The target is a resolvase/invertase-type recombinase catalytic domain-containing protein from Eubacteriales, and the sequence used here may be just one domain of it. The binding site lies mainly on two helical stretches, with neighboring loops and strands along one edge.

Target sequence: MEKAVIALKVKSDKTGIRTAVYQACQLAMQAWRSGIEVVDCVITFGGARDILREVKVIDAKERFDTLLIYSPSQICKDKIEYLEFENFMTECFKVGIKYLRSGT

Starting binder, an antibody Fv: VH: QVQLKESGPGILQPSQTLSLTCSFSGFSLFSDEVGISWIRQPSGKGLEWLAHISMDDEKYYNPSLKSRLKISKDTSNNQVFLKITSVDTADTATYYCVQTALDYWGQGTSVTVSS VL: DIVLTQSPGSLAVSLGQRATISCRASESVSNTHASFMHWYQQKPGQPPKLLIYRASNRASGIPDRFSGSGSRTDFTLTINPVEADDVATYYCQQSYEFPLTFGAGTKLEIK

Structure prediction before any mutation:
Amino acid sequence: MEKAVIALKVKSDKTGIRTAVYQACQLAMQAWRSGIEVVDCVITFGGARDILREVKVIDAKERFDTLLIYSPSQICKDKIEYLEFENFMTECFKVGIKYLRSGT
Amino acid sequence: QVQLKESGPGILQPSQTLSLTCSFSGFSLFSDEVGISWIRQPSGKGLEWLAHISMDDEKYYNPSLKSRLKISKDTSNNQVFLKITSVDTADTATYYCVQTALDYWGQGTSVTVSS
Amino acid sequence: DIVLTQSPGSLAVSLGQRATISCRASESVSNTHASFMHWYQQKPGQPPKLLIYRASNRASGIPDRFSGSGSRTDFTLTINPVEADDVATYYCQQSYEFPLTFGAGTKLEIK
């Protein structure tokens, strides 16, 4: 069974926390509909770099196949940064990225 | 622009230790956490992977050469080092450093182990 | 260790024709998201140049006449049409697991 980690970047205020709960639920429901087991959830205030650090910790405890994110633009400032992030996830961790919104 | 540059001794004698340095620059997102591999190629022959150091300082070595290899890095100076002990003429090759996640290659440095 | 077997060892092709180079891995180099097989071109005195990454994606600046296909253990690099500038040695390389390994190379010549 495909295993996934949800990763979200949010602001540290009440609005950000409420948004994180909503987005995590949407991603979890999409994972469930696709037959994907969610094994962990990372919520961070940083971004791509902080997510990579958390992914390494999770990967050491339990291998997973997929990182579920809300959108590329939530965690990366532009397309170039996202391509670098995607390449690191794919090449270094052998983890694919799926997202709910394409984001612009 | 990502740039990698190898440096080494050029020529050394059998039994000496080969010390190689990879200097890198131009990484934007993960500059302090770049994973680097060393790959060598004897003249007219194929490519052989030697070692890799990951962004978290995990180290991987070619099993056939493992006892002779030591890889390390100095993140403050953006450098990765490879040492190969007890060299012989079979270690004569061009040595490359490569950022494997983004596939950036250095120009290579020629090393000759004279008999 | 994953052994990569390239065939043929050398290949002579007329200008404008198709060249096909095969790489077979001793174990699968694919997961559910990607095949971790890459193709390089190398001309004498130069470092290898990436042509195709993860089986079928052309690297930046690589013309459409280069293409890759395959999955799991069987991979193909196709050059169509072959041009004079394509005289080089071509290597496959897997990044699925350490140790990273390369094929022995295929020399392409114009006949």

Numbering runs sequentially along each chain rather than following an antibody scheme. Binder residues are marked heavy or light, and unmarked residues belong to the target. One helical stretch presents Arg49, Leu52, Arg53 and Lys56, while the other runs from Glu81 to Phe93 and leads into a loop bearing Lys94.

All structures and outcomes here come from a model, so experiments might tell a different story. Each candidate is made from the best design so far, called the parent, and compared with it.

What happens with heavy D56N + light F36W?

Prediction: The candidate comes out far behind and has no reliable placement on the target. In the parent, heavy Asp56 in CDR-H2 rests against Lys56, and light Phe36 in CDR-L1 lies on Thr90, Glu91 and Lys94. Losing a charge or enlarging the ring could each be responsible. Neither change is kept.

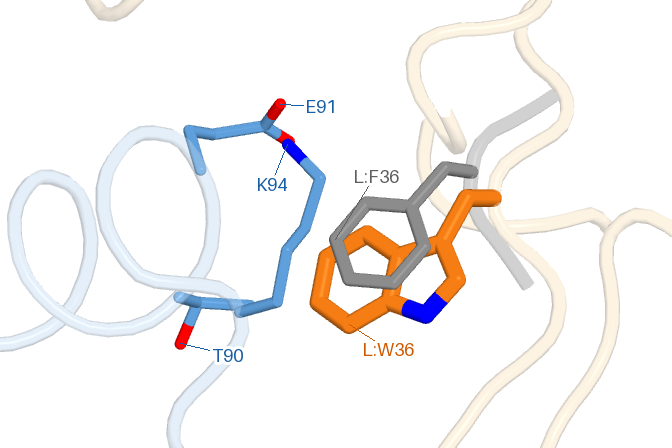
Light F36W, overlaid on the parent's pose near Thr90, Glu91 and Lys94, with the old side chain gray, the new one orange and target residues blue. Only one of the repeated predictions is pictured each time, with dashes for its possible hydrogen bonds; the text counts only contacts that most of the models share.

How does heavy E33F + heavy D103R compare?

Prediction: Predicted binding is improved. Heavy Glu33 in CDR-H1 gives up a salt bridge to Arg49, and the phenylalanine settles against Leu52, Arg53 and Phe88. In CDR-H3, heavy Asp103 has no steady contact, whereas the arginine pairs with Glu91. Heavy Leu102 loses touch with Glu84. A ring on a nonpolar patch and a positive charge beside an acid both make chemical sense, though the credit cannot be divided. This becomes the parent.

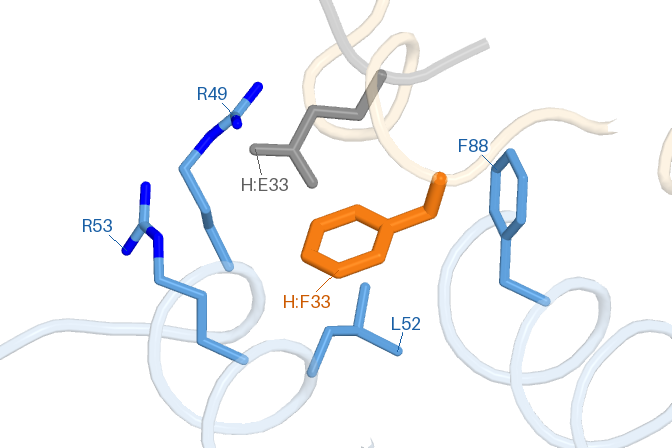
Heavy E33F with Arg49, Leu52, Arg53 and Phe88.

What does light H33S do?

Prediction: It is a much poorer predicted binder, with no dependable pose. Light His33 in CDR-L1 hydrogen-bonds to Thr66 and the backbone of Asp65, and lies against Thr66 and Gly96. Serine is also polar, but probably too short to do the same work. The histidine stays.

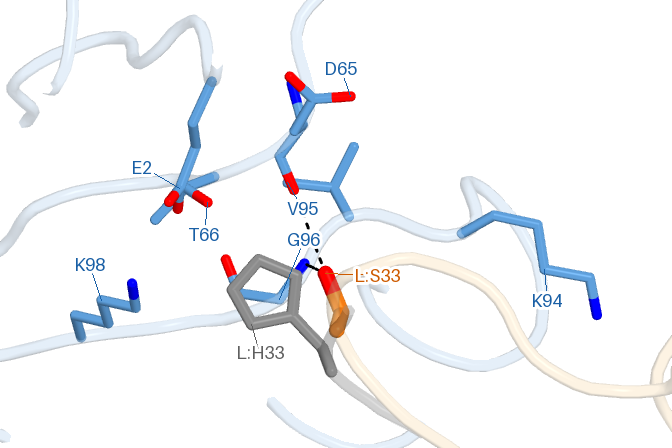
Light H33S near Asp65, Thr66 and Gly96.

Where does heavy F30M + heavy D56E land?

Prediction: Predicted binding is essentially unchanged. Heavy Phe30 in CDR-H1 nestles between the helices. Methionine, also nonpolar, keeps its contacts with Leu52, Glu84, Phe85 and Phe88, while heavy Leu29 takes over those with Ala48 and Arg49. Heavy Glu56 still touches Lys56 but lacks the salt bridge that aspartate makes in this parent. The pair is tolerated but not adopted.

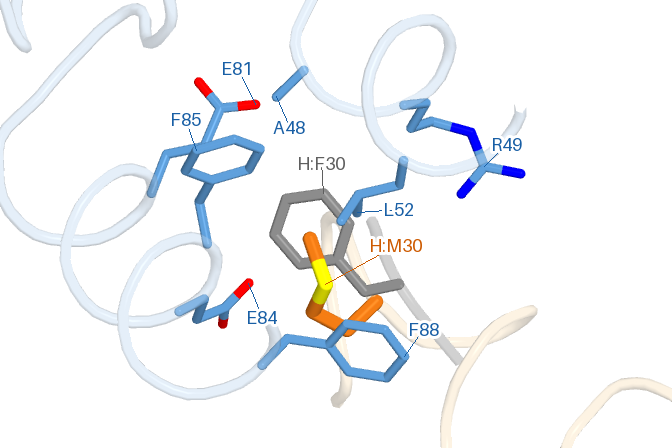
Heavy F30M among Leu52, Glu84, Phe85 and Phe88.

What follows from light F36V + light R54I?

Prediction: The calculation strongly disfavors the pair and finds no convincing pose. Valine removes the ring that covers Thr90, Glu91 and Lys94. Isoleucine replaces light Arg54 in CDR-L2, which hydrogen-bonds to Asn87, leans on Thr90 and forms a salt bridge with Glu91. Either loss might be enough, and the parent stands.

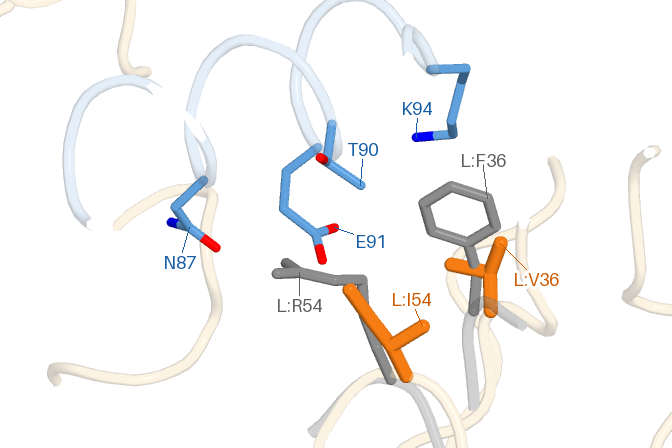
Light R54I + light F36V, overlaid on the parent's pose near Asn87, Thr90, Glu91 and Lys94.

How does light F36R fare?

Prediction: By the model, it is far less likely to bind, and its position is uncertain. Arginine might seem a good partner for Glu91, but the parent's ring also lies on Thr90 and Lys94. A flexible, positive side chain probably covers that surface poorly and may repel the lysine. The change is dropped.

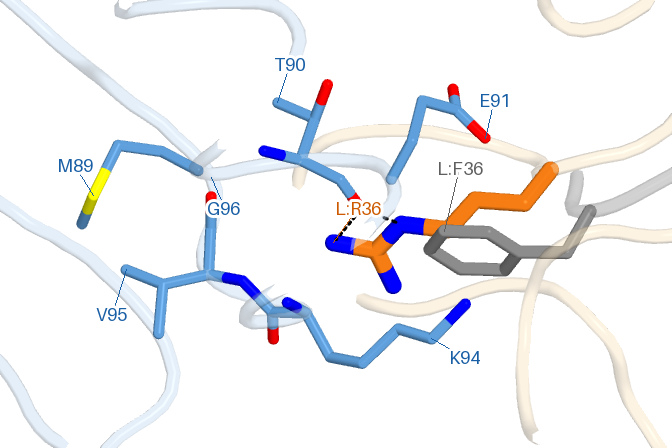
Light F36R near Thr90, Glu91 and Lys94.

What is the effect of heavy F30R?

Prediction: The candidate comes out about level with the parent. The ring's broad contact with both helices shrinks to a faint brush with Arg49. Elsewhere, light Arg54 gains a salt bridge to Glu86, and light Asn31 loses its hydrogen bond to the Lys94 backbone. These contacts do not readily explain why so much packing can go at no clear cost. The parent is retained.

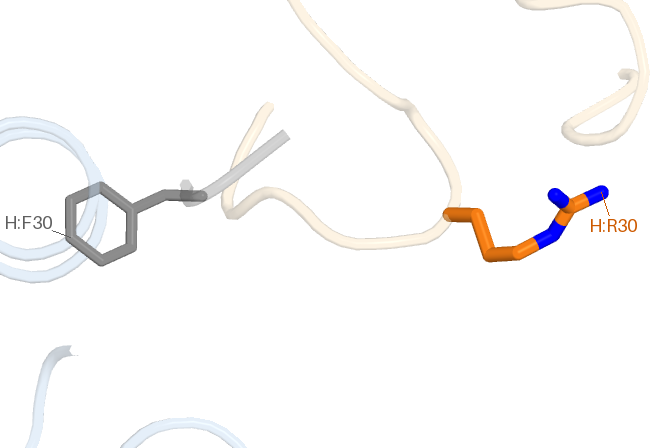
Heavy F30R, with the parent overlaid on the new pose and no target residue near enough to draw.

What comes of light F36D?

Prediction: Predicted binding is sharply reduced, and no trustworthy pose emerges. Aspartate could in principle pair with Lys94, but it is short and would bring a negative charge close to Glu91. With either charge disfavored here, the ring's flat surface seems to be what matters. Light Phe36 remains.

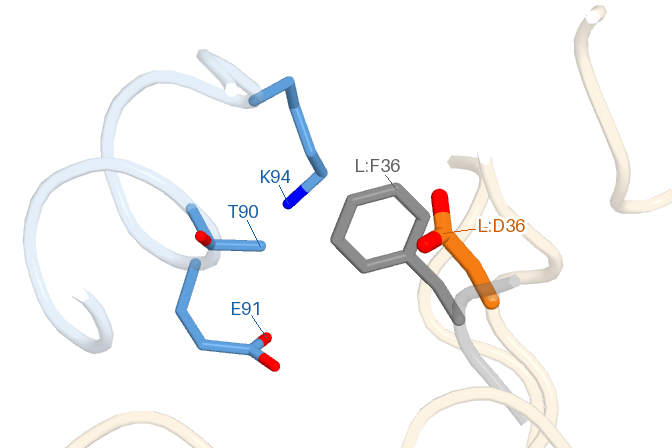
Light F36D, overlaid on the parent's pose near Thr90, Glu91 and Lys94.

Does heavy A101R make a difference?

Prediction: It comes out behind. Heavy Ala101 in CDR-H3 touches Phe88 and hydrogen-bonds through its backbone to Asn87. Arginine loses both interactions and instead lies along Asn87 and Glu91 without forming a salt bridge. A small side chain probably lets this loop sit closer to the helix, and alanine is kept.

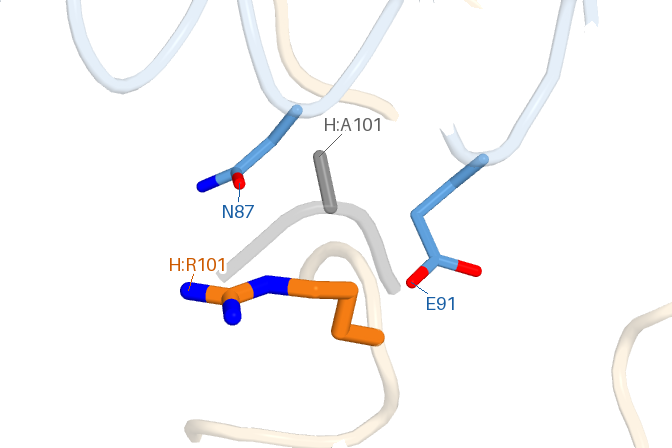
Heavy A101R with Asn87 and Glu91, the parent overlaid on the new pose.

How does light R54N turn out?

Prediction: The candidate is a far poorer predicted binder and cannot be placed with confidence. Asparagine can form hydrogen bonds, but it lacks the charge to pair with Glu91 and probably the reach to engage Asn87 and Thr90 as arginine does. The change is set aside.

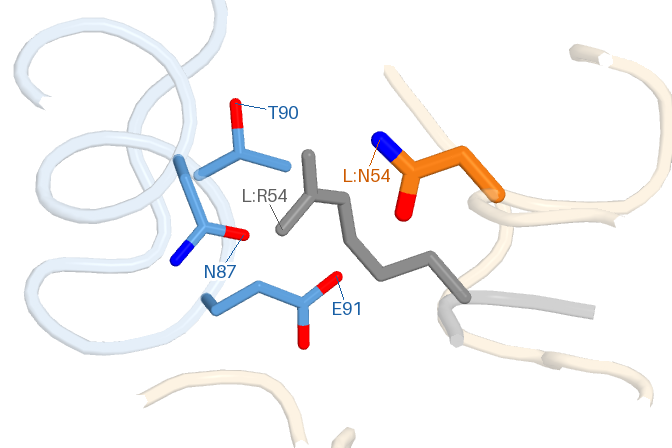
Light R54N near Asn87, Thr90 and Glu91.

What about heavy D56L + light N31R?

Prediction: The calculation has no clear preference. Heavy Leu56 touches Lys56 but cannot form a salt bridge. In CDR-L1, light Arg31 trades asparagine's hydrogen bond to the Lys94 backbone for one to the Phe64 backbone, pairs with Asp65 and rests on Lys94, but also approaches the like-charged Arg63. Light His33 loses its bond to Asp65, and light Phe36 its contact with Glu91. Gains and losses may cancel, and the parent continues.

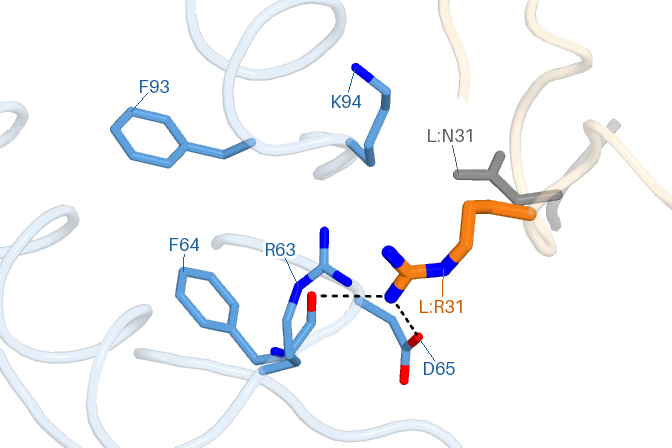
Light N31R with Arg63, Phe64, Asp65 and Lys94.

What results from heavy F30Y + light H33Y?

Prediction: The pair falls far behind in the prediction, without a credible pose. One change adds a hydroxyl between the helices, and the other puts a larger ring where histidine bonds to Asp65 and Thr66. Since heavy position 30 accepts methionine and arginine while light position 33 does not accept serine, the light change is the likelier cause, though it is not tested alone. Neither is kept.

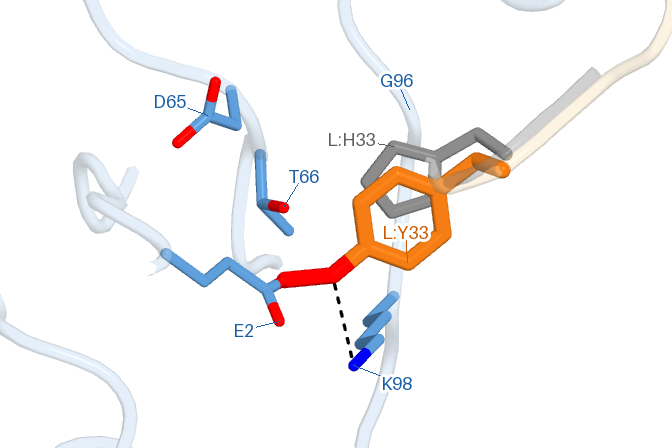
Light H33Y near Asp65, Thr66 and Gly96.

How does the model respond to heavy G35E?

Prediction: The calculation favors it. Heavy Gly35 in CDR-H1 has no steady contact, while glutamate reaches Cys92. Heavy Met55 in CDR-H2 also gains contact with Cys92 and a backbone hydrogen bond to Lys56. Heavy Leu29 picks up Arg49, although heavy Phe30 slips away from Ala48, Leu52 and Glu84. No salt bridge to the target appears, so the benefit may come from filling space and adjusting nearby loops. This is the new parent.

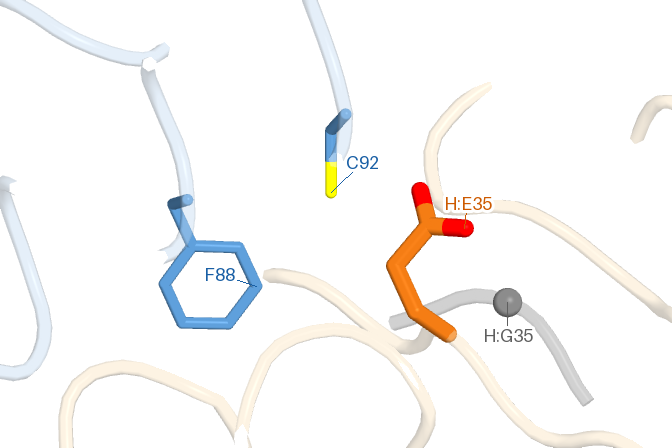
Heavy G35E with Phe88 and Cys92.

Where does light F36Y stand?

Prediction: Predicted binding stays about the same. Tyrosine preserves the packing on Thr90, Glu91 and Lys94 and adds a hydrogen bond to the Thr90 backbone. This supports the idea that the position needs a ring of about this size, with little to gain from the hydroxyl. The parent keeps phenylalanine.

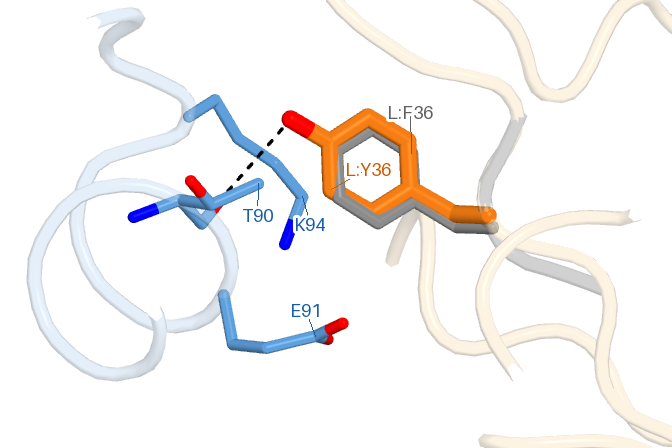
Light F36Y with Thr90, Glu91 and Lys94.

What happens with light R54L?

Prediction: The model makes it much less likely to bind. In this parent, light Arg54 pairs with Glu86 and Glu91, bonds to Asn87 and touches Thr90. With leucine, the binder adopts a different pose in which this residue only grazes Arg63. As with asparagine, lost charge and reach are the probable reasons. Arginine stays.

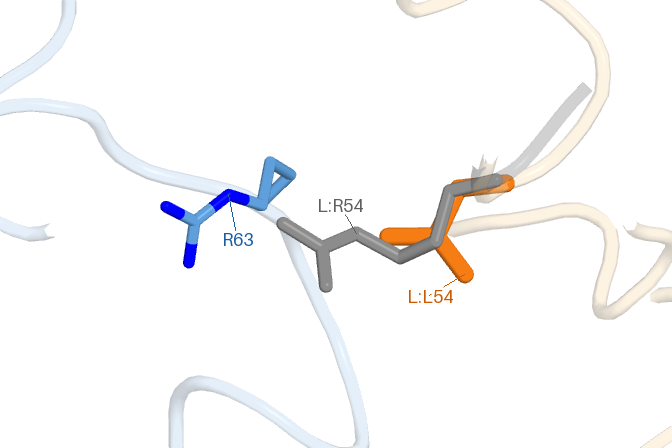
Light R54L near Arg63, with the parent overlaid on the new pose.

How does heavy L29P compare with the parent?

Prediction: It comes out ahead. Heavy Leu29 in CDR-H1 lies against Ala48, Arg49 and Leu52. Proline instead touches Glu81 and forms a backbone hydrogen bond to Arg49, while heavy Phe30 moves onto Ala48, Arg49 and Leu52. Proline restricts the backbone and may hold the loop in a shape that seats the neighboring ring. The change is kept.

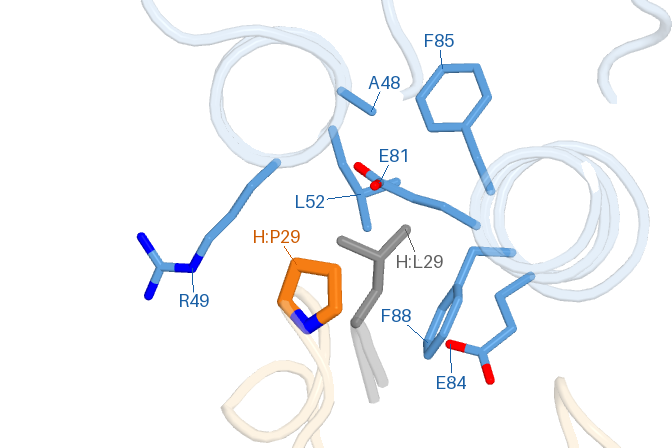
Heavy L29P near Ala48, Arg49, Leu52 and Glu81.

The best design carries heavy L29P + E33F + G35E + D103R, with the light chain unaltered. It is a far better predicted binder than the start, and its modelled interface is confident.

Final sequence: VH: QVQLKESGPGILQPSQTLSLTCSFSGFSPFSDFVEISWIRQPSGKGLEWLAHISMDDEKYYNPSLKSRLKISKDTSNNQVFLKITSVDTADTATYYCVQTALRYWGQGTSVTVSS VL: DIVLTQSPGSLAVSLGQRATISCRASESVSNTHASFMHWYQQKPGQPPKLLIYRASNRASGIPDRFSGSGSRTDFTLTINPVEADDVATYYCQQSYEFPLTFGAGTKLEIK

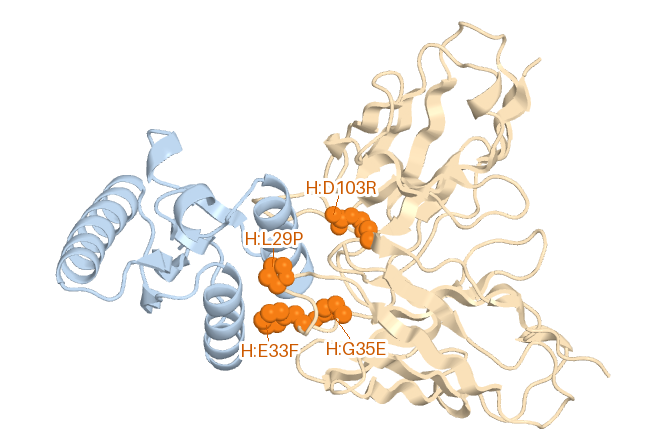
The whole final complex, with the target pale blue, the binder pale orange and side chains that differ from the start as orange spheres.

On this target, the predictions favor preserving the light-chain anchors: histidine at light 33 for Asp65 and Thr66, phenylalanine or tyrosine at light 36 over Thr90, Glu91 and Lys94, and arginine at light 54 for Glu86, Asn87 and Glu91. They disfavor serine at light 33, charged side chains at light 36, and the shorter, neutral replacements tried at light 54.

The heavy chain offers more room for improvement. The predictions favor proline at heavy 29 and a side chain reaching Cys92 from heavy 35, here glutamate. As a pair, they also favor a ring at heavy 33 against Leu52 and Phe88 and arginine at heavy 103 facing Glu91. Heavy 101 does better with small alanine than with arginine, while heavy 30 and 56 tolerate several substitutions. Extra contacts alone do not ensure better predicted binding, so build on the heavy-chain side while leaving the light-chain anchors in place.